The surface covered by this 67-residue minibinder lay on the polar-differentiation response regulator DivK from Paraburkholderia. It ran from a helix near the end of the target chain across a neighbouring strand and loops, mixing hydrophobic side chains with charged and polar ones.

Target sequence: MCGRILLADHDDDALTCLANLLEGMGYETASTRSRDELLQAARDFQPNVVIVDHAMPGMDRHGVTAVLRARNPGHTMLLIALTGWGRSSDGDALIAAGYDVHLVKPVGVDQLRFILSMIDA

Starting binder sequence: PPSPAERERRREFRERLLERFPEFLRENPDVDVGRVLQALLQAAPEDYPDEAREIYERAYRIVARAQ

Predicted complex (target, then binder):
């Protein structure tokens, strides 16, 4: 059994790297590069997990997480934000933006395995 | 501010992660424990400073025992 993971990042290399890693763990992935693309794909792909690069425009505001949950009622999604330099400096903002978890890049295989083990149960 | 339902969902997720943590370490003895601990601590609790401290203490005790 594997989950569906939706990725959002404006960096093509980062998307490819993360998608390959997750698919190697047995997950199905879909990649998006914009807020609008993310919102549409969440409806079409019905992911169990959404991983969003905080640096993407519009991802650091309450709107995207609220819209994701409102447009997918009854479908539980784990919302993960990825942050870059200065780990923890944006932690309170990410909490206020409605993400469940934030991870500081570079994200490790063991960190992902741990967090994602929650959807395998 | 997050709704009461959102706060409860996040609290439940965090508690499940904390319960999962020692099980995960036992099932995966070759993992980088420090990186896994980092992920647990970065599951962001909202409005729960005392619970955050308790999570830190419980997590560190689990790591110390796995030593």

All structures and effects on binding described here came from computation, not experiment.

In the starting design, the binder's first helix lay against the target's Phe114, Ile115 and Met118, while its second helix met the target's Gln111 and His102. Each mutant was made from, and compared with, the best design so far, called the reference. Mutated positions always belong to the binder.

## Mutant 1: Arg9 and Phe24

Per the model, tyrosine in place of Arg9, together with methionine in place of Phe24, probably lowered affinity sharply. Arg9 had formed a salt bridge with the target's Asp100, despite lying near the like-charged Arg69, and Phe24 had rested on the target's Arg113 and Phe114. The mutant could not be placed reliably on the target. Losing the charge, the ring or both may have been responsible.

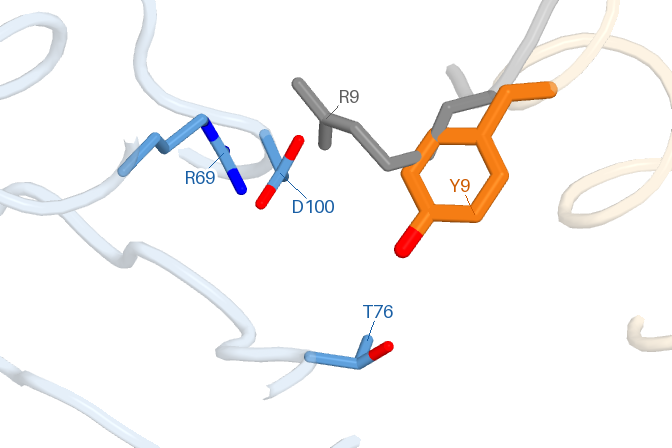
Tyrosine in place of Arg9, overlaid on the earlier pose near the target's Arg69, Thr76 and Asp100, with the old side chain gray, the new one orange and target residues blue. Dashes in these pictures mark polar contacts in a single prediction; the discussion ignores those that don't recur across predictions.

## Mutant 2: Phe21

Against the reference, tyrosine in place of Phe21 was predicted to make a much poorer binder. Both rings touched the target's Phe114. However, binder Arg20 lost contact with that residue, and binder Arg35 lost hydrogen bonds to the target's Pro106 and Gln111, although binder Phe24 gained contact with the target's Ser117. The added hydroxyl may have fitted badly in this hydrophobic spot and shifted the interface.

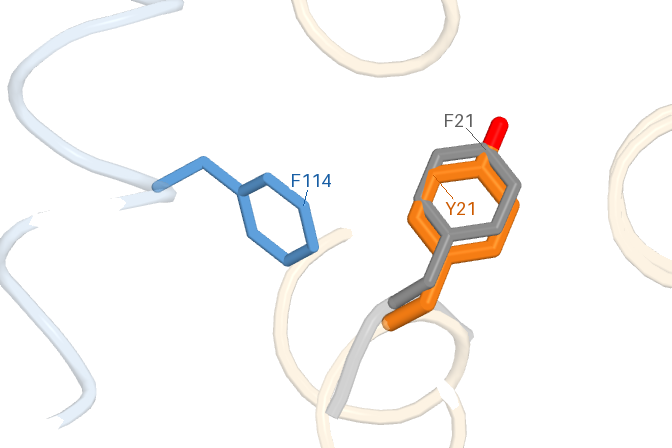
Tyrosine in place of Phe21, beside the target's Phe114.

## Mutant 3: Arg20

Binding was evaluated for serine in place of Arg20, which hurt it greatly in the prediction. The long arginine had lain across the target's Phe114 and Met118 and hydrogen-bonded to Ser117. Serine only grazed the two hydrophobic residues, suggesting that reach mattered in this design. Elsewhere, binder Gln38 lost its bond to the target's Gln111, and binder Asp47 approached the like-charged target Asp92.

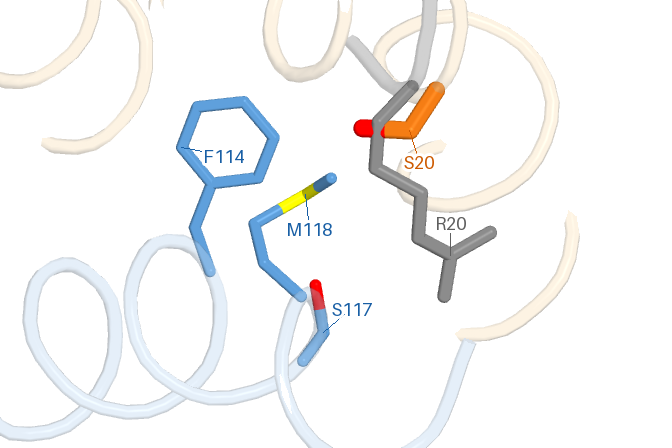
Serine in place of Arg20, with the target's Phe114, Ser117 and Met118.

## Mutant 4: Arg35 and Gln42

With leucine in place of Arg35 and isoleucine in place of Gln42, the binder's modelled hold loosened greatly. Arg35 had hydrogen-bonded to the target's Gln111 and the backbone of Pro106, and Gln42 had leaned on His102. Both replacements made only glancing contact, and binder Gln38 lost its bond to Gln111. Hydrophobic side chains seemed ill suited to this polar stretch, though neither mutation was tested alone.

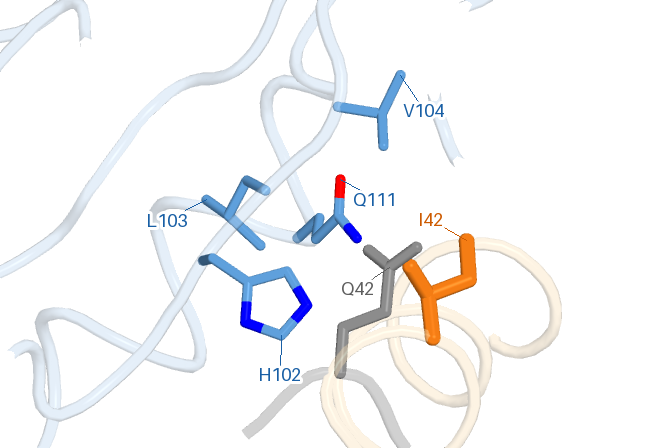
Isoleucine in place of Gln42, near the target's His102, Leu103, Val104 and Gln111.

## Mutant 5: Leu17 and Arg20

Isoleucine in place of Leu17, with alanine in place of Arg20, probably reduced affinity severely, according to the model. Leu17 had nestled among the target's Phe114, Ile115 and Met118, and no dependable arrangement of the complex emerged for the mutant. Isoleucine branches closer to the backbone and may have fitted differently, but the simultaneous shortening of residue 20 could also explain the result.

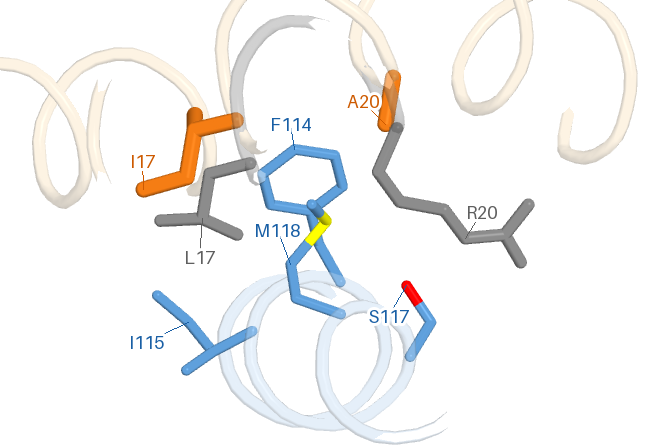
Isoleucine in place of Leu17 and alanine in place of Arg20, by the target's Phe114, Ile115, Ser117 and Met118.

## Mutant 6: Val31 and Gln42

Isoleucine in place of Val31 and glutamate in place of Gln42 were predicted to leave a far weaker binder than the reference. Val31, in a loop, had touched the target's Asp110, and Gln42 its His102. The mutant's position on the target was too uncertain to read contacts from, so the effects of extra bulk and a new negative charge could not be separated.

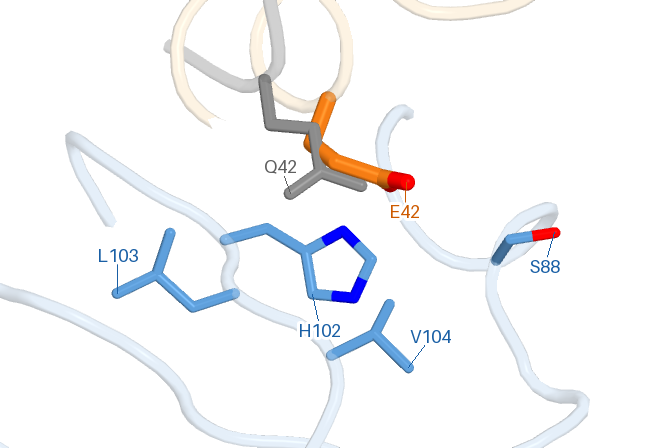
Glutamate in place of Gln42, near the target's Ser88, His102, Leu103 and Val104.

## Mutant 7: Gln38

Histidine in place of Gln38 neither helped nor hurt computed binding appreciably. Glutamine had hydrogen-bonded to the target's Gln111, whereas histidine only brushed it, and binder Arg35 lost its bond to the backbone of the target's Pro106. Both bonds thus appeared dispensable here, as exposed hydrogen bonds often are when water can replace them. The reference was kept.

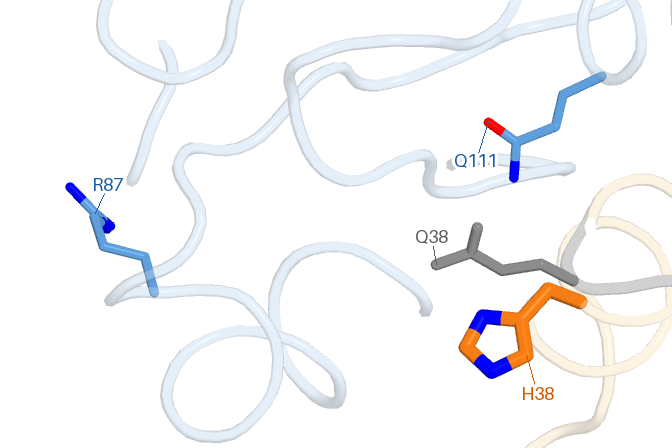
Histidine in place of Gln38, with the target's Arg87 and Gln111.

## Mutant 8: Phe13 and Glu46

With valine in place of Phe13 and tyrosine in place of Glu46, the predicted hold on the target tightened. Valine kept phenylalanine's contacts with the target's Leu78 and Met118 and exchanged Val101 for Asp100. In a binder loop, Glu46 had scarcely reached the target's Ile95, whereas tyrosine lay against Arg87, a partner that suits an aromatic ring.

Binder Gln42 gained contacts with the target's Arg87 and Val104, while binder Asp32 and Arg35 lost hydrogen bonds to the target's Pro106, Asp110 and Gln111. The binder may have settled differently, and neither mutation could be credited alone. Both were carried forward in the new reference.

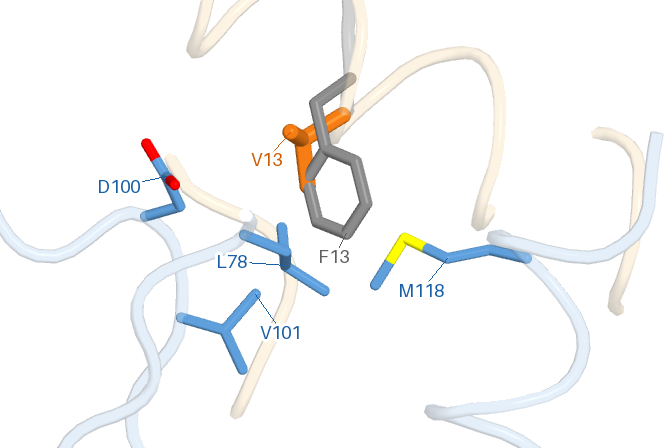
Valine in place of Phe13, among the target's Leu78, Asp100, Val101 and Met118.

## Mutant 9: Pro2

Per the model, leucine in place of Pro2 probably did not alter affinity. Proline, at the start of the chain, had no lasting contact with the target, and leucine only skimmed the target's Ile95. So light a touch presumably buried little surface, and the mutation was not kept.

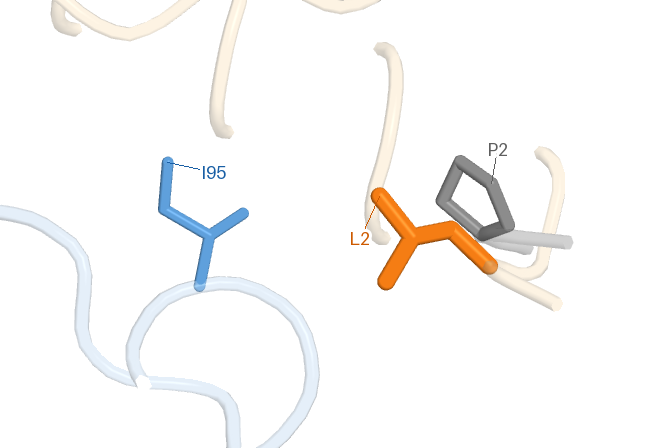
Leucine in place of Pro2, near the target's Ile95.

## Mutant 10: Ala39 and Pro49

Relative to the reference, asparagine in place of Ala39 and histidine in place of Pro49 were expected to give a much poorer binder. Residue 39 still touched the target's Gln111, and residue 49, in the third helix, stayed clear of the target. Binder Gln42 and Tyr46 lost their packing against the target's Val104 and Arg87, respectively. Asparagine may have crowded the interface, or removing proline may have changed the binder's shape.

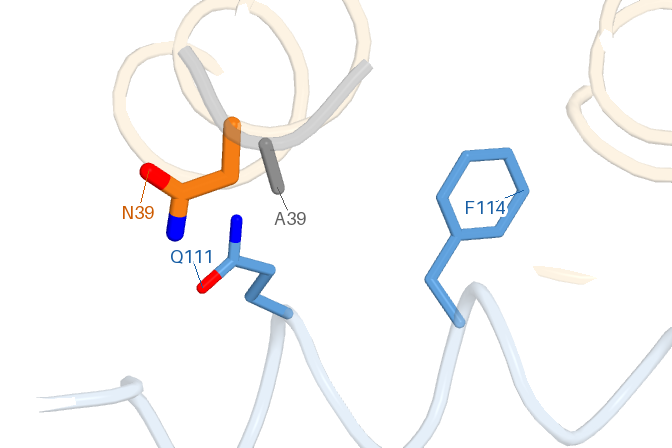
Asparagine in place of Ala39, beside the target's Gln111 and Phe114.

## Mutant 11: Phe21

Binding was modelled for asparagine in place of Phe21, which harmed it severely. The contact between phenylalanine and the target's Phe114 gave way to a complex with no trustworthy geometry. As both a larger and a smaller polar replacement had now fared badly, this position seemed to need a nonpolar ring, perhaps also to support the binder's own fold.

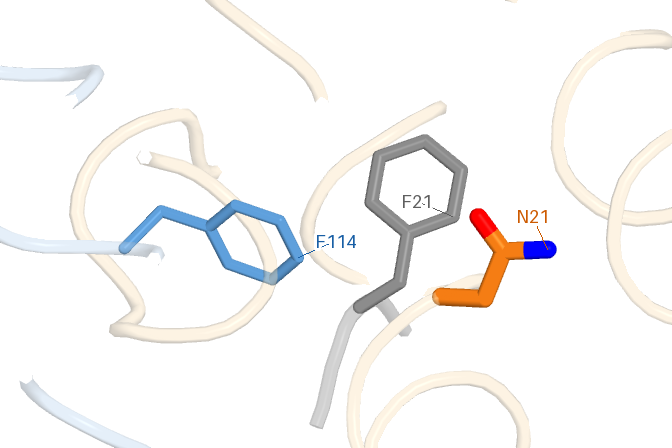
Asparagine in place of Phe21, overlaid on the earlier pose beside the target's Phe114.

## Mutant 12: Arg20 and Arg35

With serine in place of both Arg20 and Arg35, the computed hold was essentially unchanged. Ser20 gave up arginine's hydrogen bond to the target's Ser117 and its close fit against Met118. Arg35 had been making little contact in this reference, whereas Ser35 hydrogen-bonded to the target's Gln111. That gain may have offset the loss, or the altered reference may have depended less on Arg20 than the design used for mutant 3. Neither serine was kept.

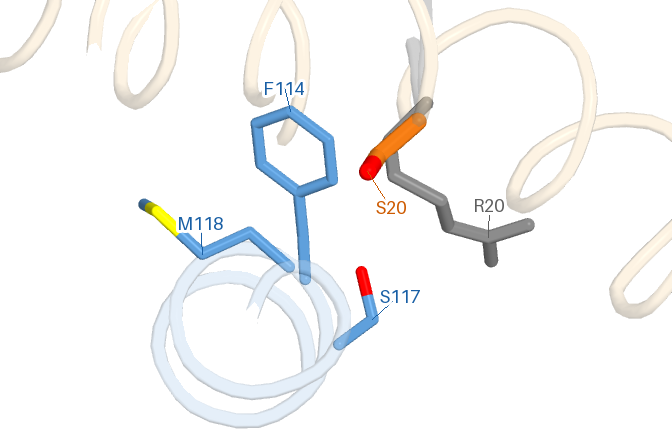
Serine in place of Arg20, shown with the target's Phe114, Ser117 and Met118.

## Mutant 13: Glu6

Aspartate in place of Glu6 probably left affinity as it was, by the model's account. Neither acidic side chain engaged the target steadily. Binder Gln42 and Tyr46 both lost contacts with the target's Arg87 at no evident cost, which suggested that those contacts contributed little. The reference stood.

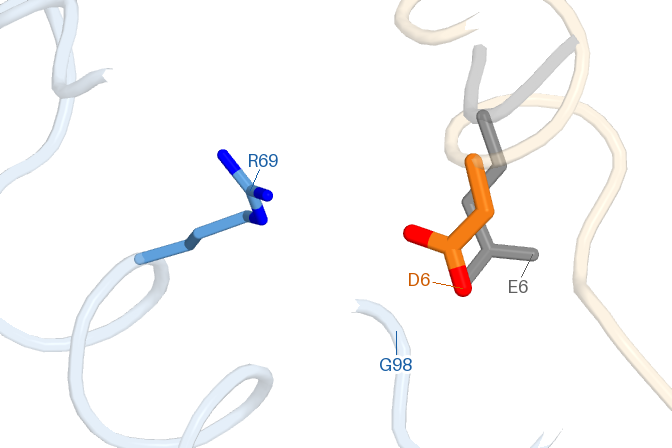
Aspartate in place of Glu6, near the target's Arg69 and Gly98.

## Mutant 14: Arg9 and Pro45

Against the reference, alanine in place of Arg9 and isoleucine in place of Pro45 were predicted to yield a poorer binder. Alanine lost the salt bridge to the target's Asp100 and the contact with Arg69, while isoleucine lost proline's faint touch on Arg87 and Asp100. Binder Val13 also parted from the target's Met118. The missing salt bridge was a plausible cause, consistent with mutant 1, but Arg9 was never changed alone.

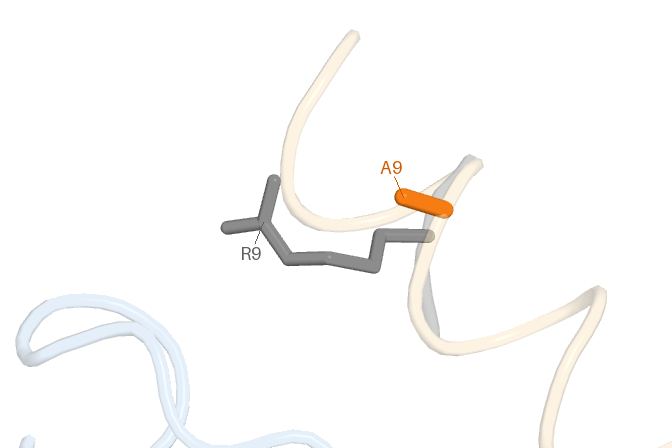
Alanine in place of Arg9, with the old binder overlaid on the new pose and no target residue close enough to draw.

## Mutant 15: Arg20

Glycine in place of Arg20 hurt binding in the calculation. Arginine's contacts with the target's Ser117 and Met118 disappeared, leaving only a trace of contact with Phe114. Glycine also tends to destabilize helices. Across the mutants, shortening this residue appeared costly, with the one tolerated case coming alongside a new hydrogen-bonding side chain elsewhere.

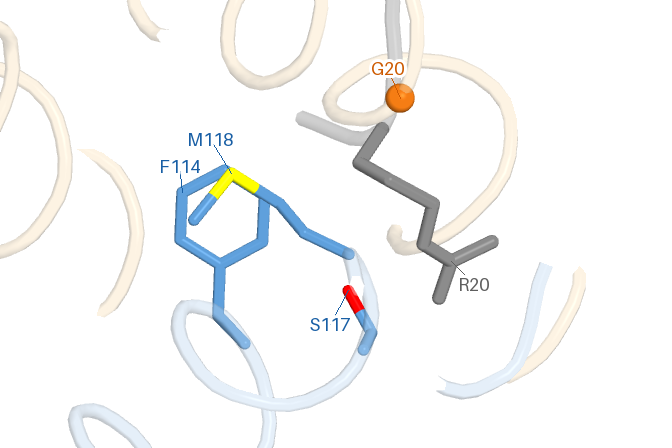
Glycine in place of Arg20, with the target's Phe114, Ser117 and Met118.

## Mutant 16: Ala43

With glutamine in place of Ala43, the binder's predicted grip tightened. Alanine had touched the target's Ile115, whereas glutamine reached the strand, lying against Val101 and hydrogen-bonding to the backbone of His102. An amide suits a strand edge with unpaired backbone groups, which may explain the gain.

Binder Asp32 and Arg35 regained bonds to the target's Asp110 and Pro106, and binder Pro2 met the target's Ala96, while the contacts of binder Gln42 and Tyr46 with the target's Arg87 were lost. This mutant became the reference.

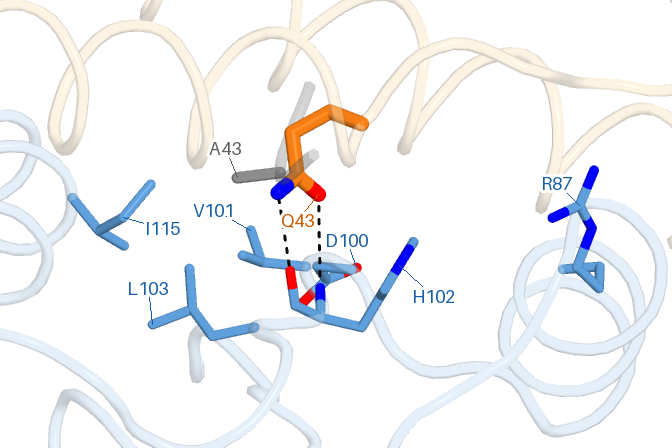
Glutamine in place of Ala43, among the target's Arg87, Asp100, Val101, His102, Leu103 and Ile115.

## What the target asked of a binder

The best design was mutant 16, carrying Val13, Gln43 and Tyr46. It was predicted to bind far better than the starting design, and its interface was modelled with confidence.

Final binder sequence: PPSPAERERRREVRERLLERFPEFLRENPDVDVGRVLQALLQQAPYDYPDEAREIYERAYRIVARAQ

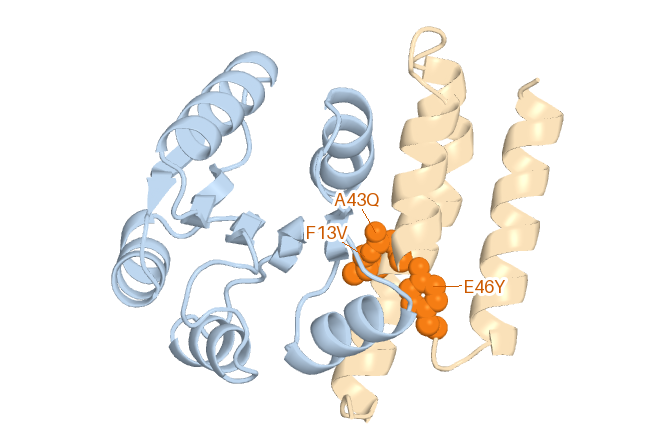
The whole final complex, with the target pale blue, the binder pale orange and the side chains that differ from the start as orange spheres.

The predictions favored hydrophobic cover for the target's Phe114, Ile115 and Met118, supplied by binder Leu17, Phe21 and Phe24, with the clearest evidence for Phe21. Around that patch they favored binder Arg20 reaching the target's Ser117 and, less certainly, binder Arg9 pairing with the target's Asp100.

Along the second helix, they favored a small residue at 39 and hydrogen-bonding side chains at 35, 42 and 43, facing the target's Gln111 and the backbone from His102 to Pro106. Of these, only the benefit of Gln43 was isolated. Val13 and Tyr46 were favored as a pair, with the tyrosine finally resting on the target's Ser88, while positions 2, 6 and 38 tolerated the changes tried.

The predictions argued against polar groups at 21 and against shortening 20 on its own. More tentatively, because the mutations came in pairs, they argued against removing the positive charge at 9, enlarging 39, or placing hydrophobic residues at 35 and 42 or an acid at 42.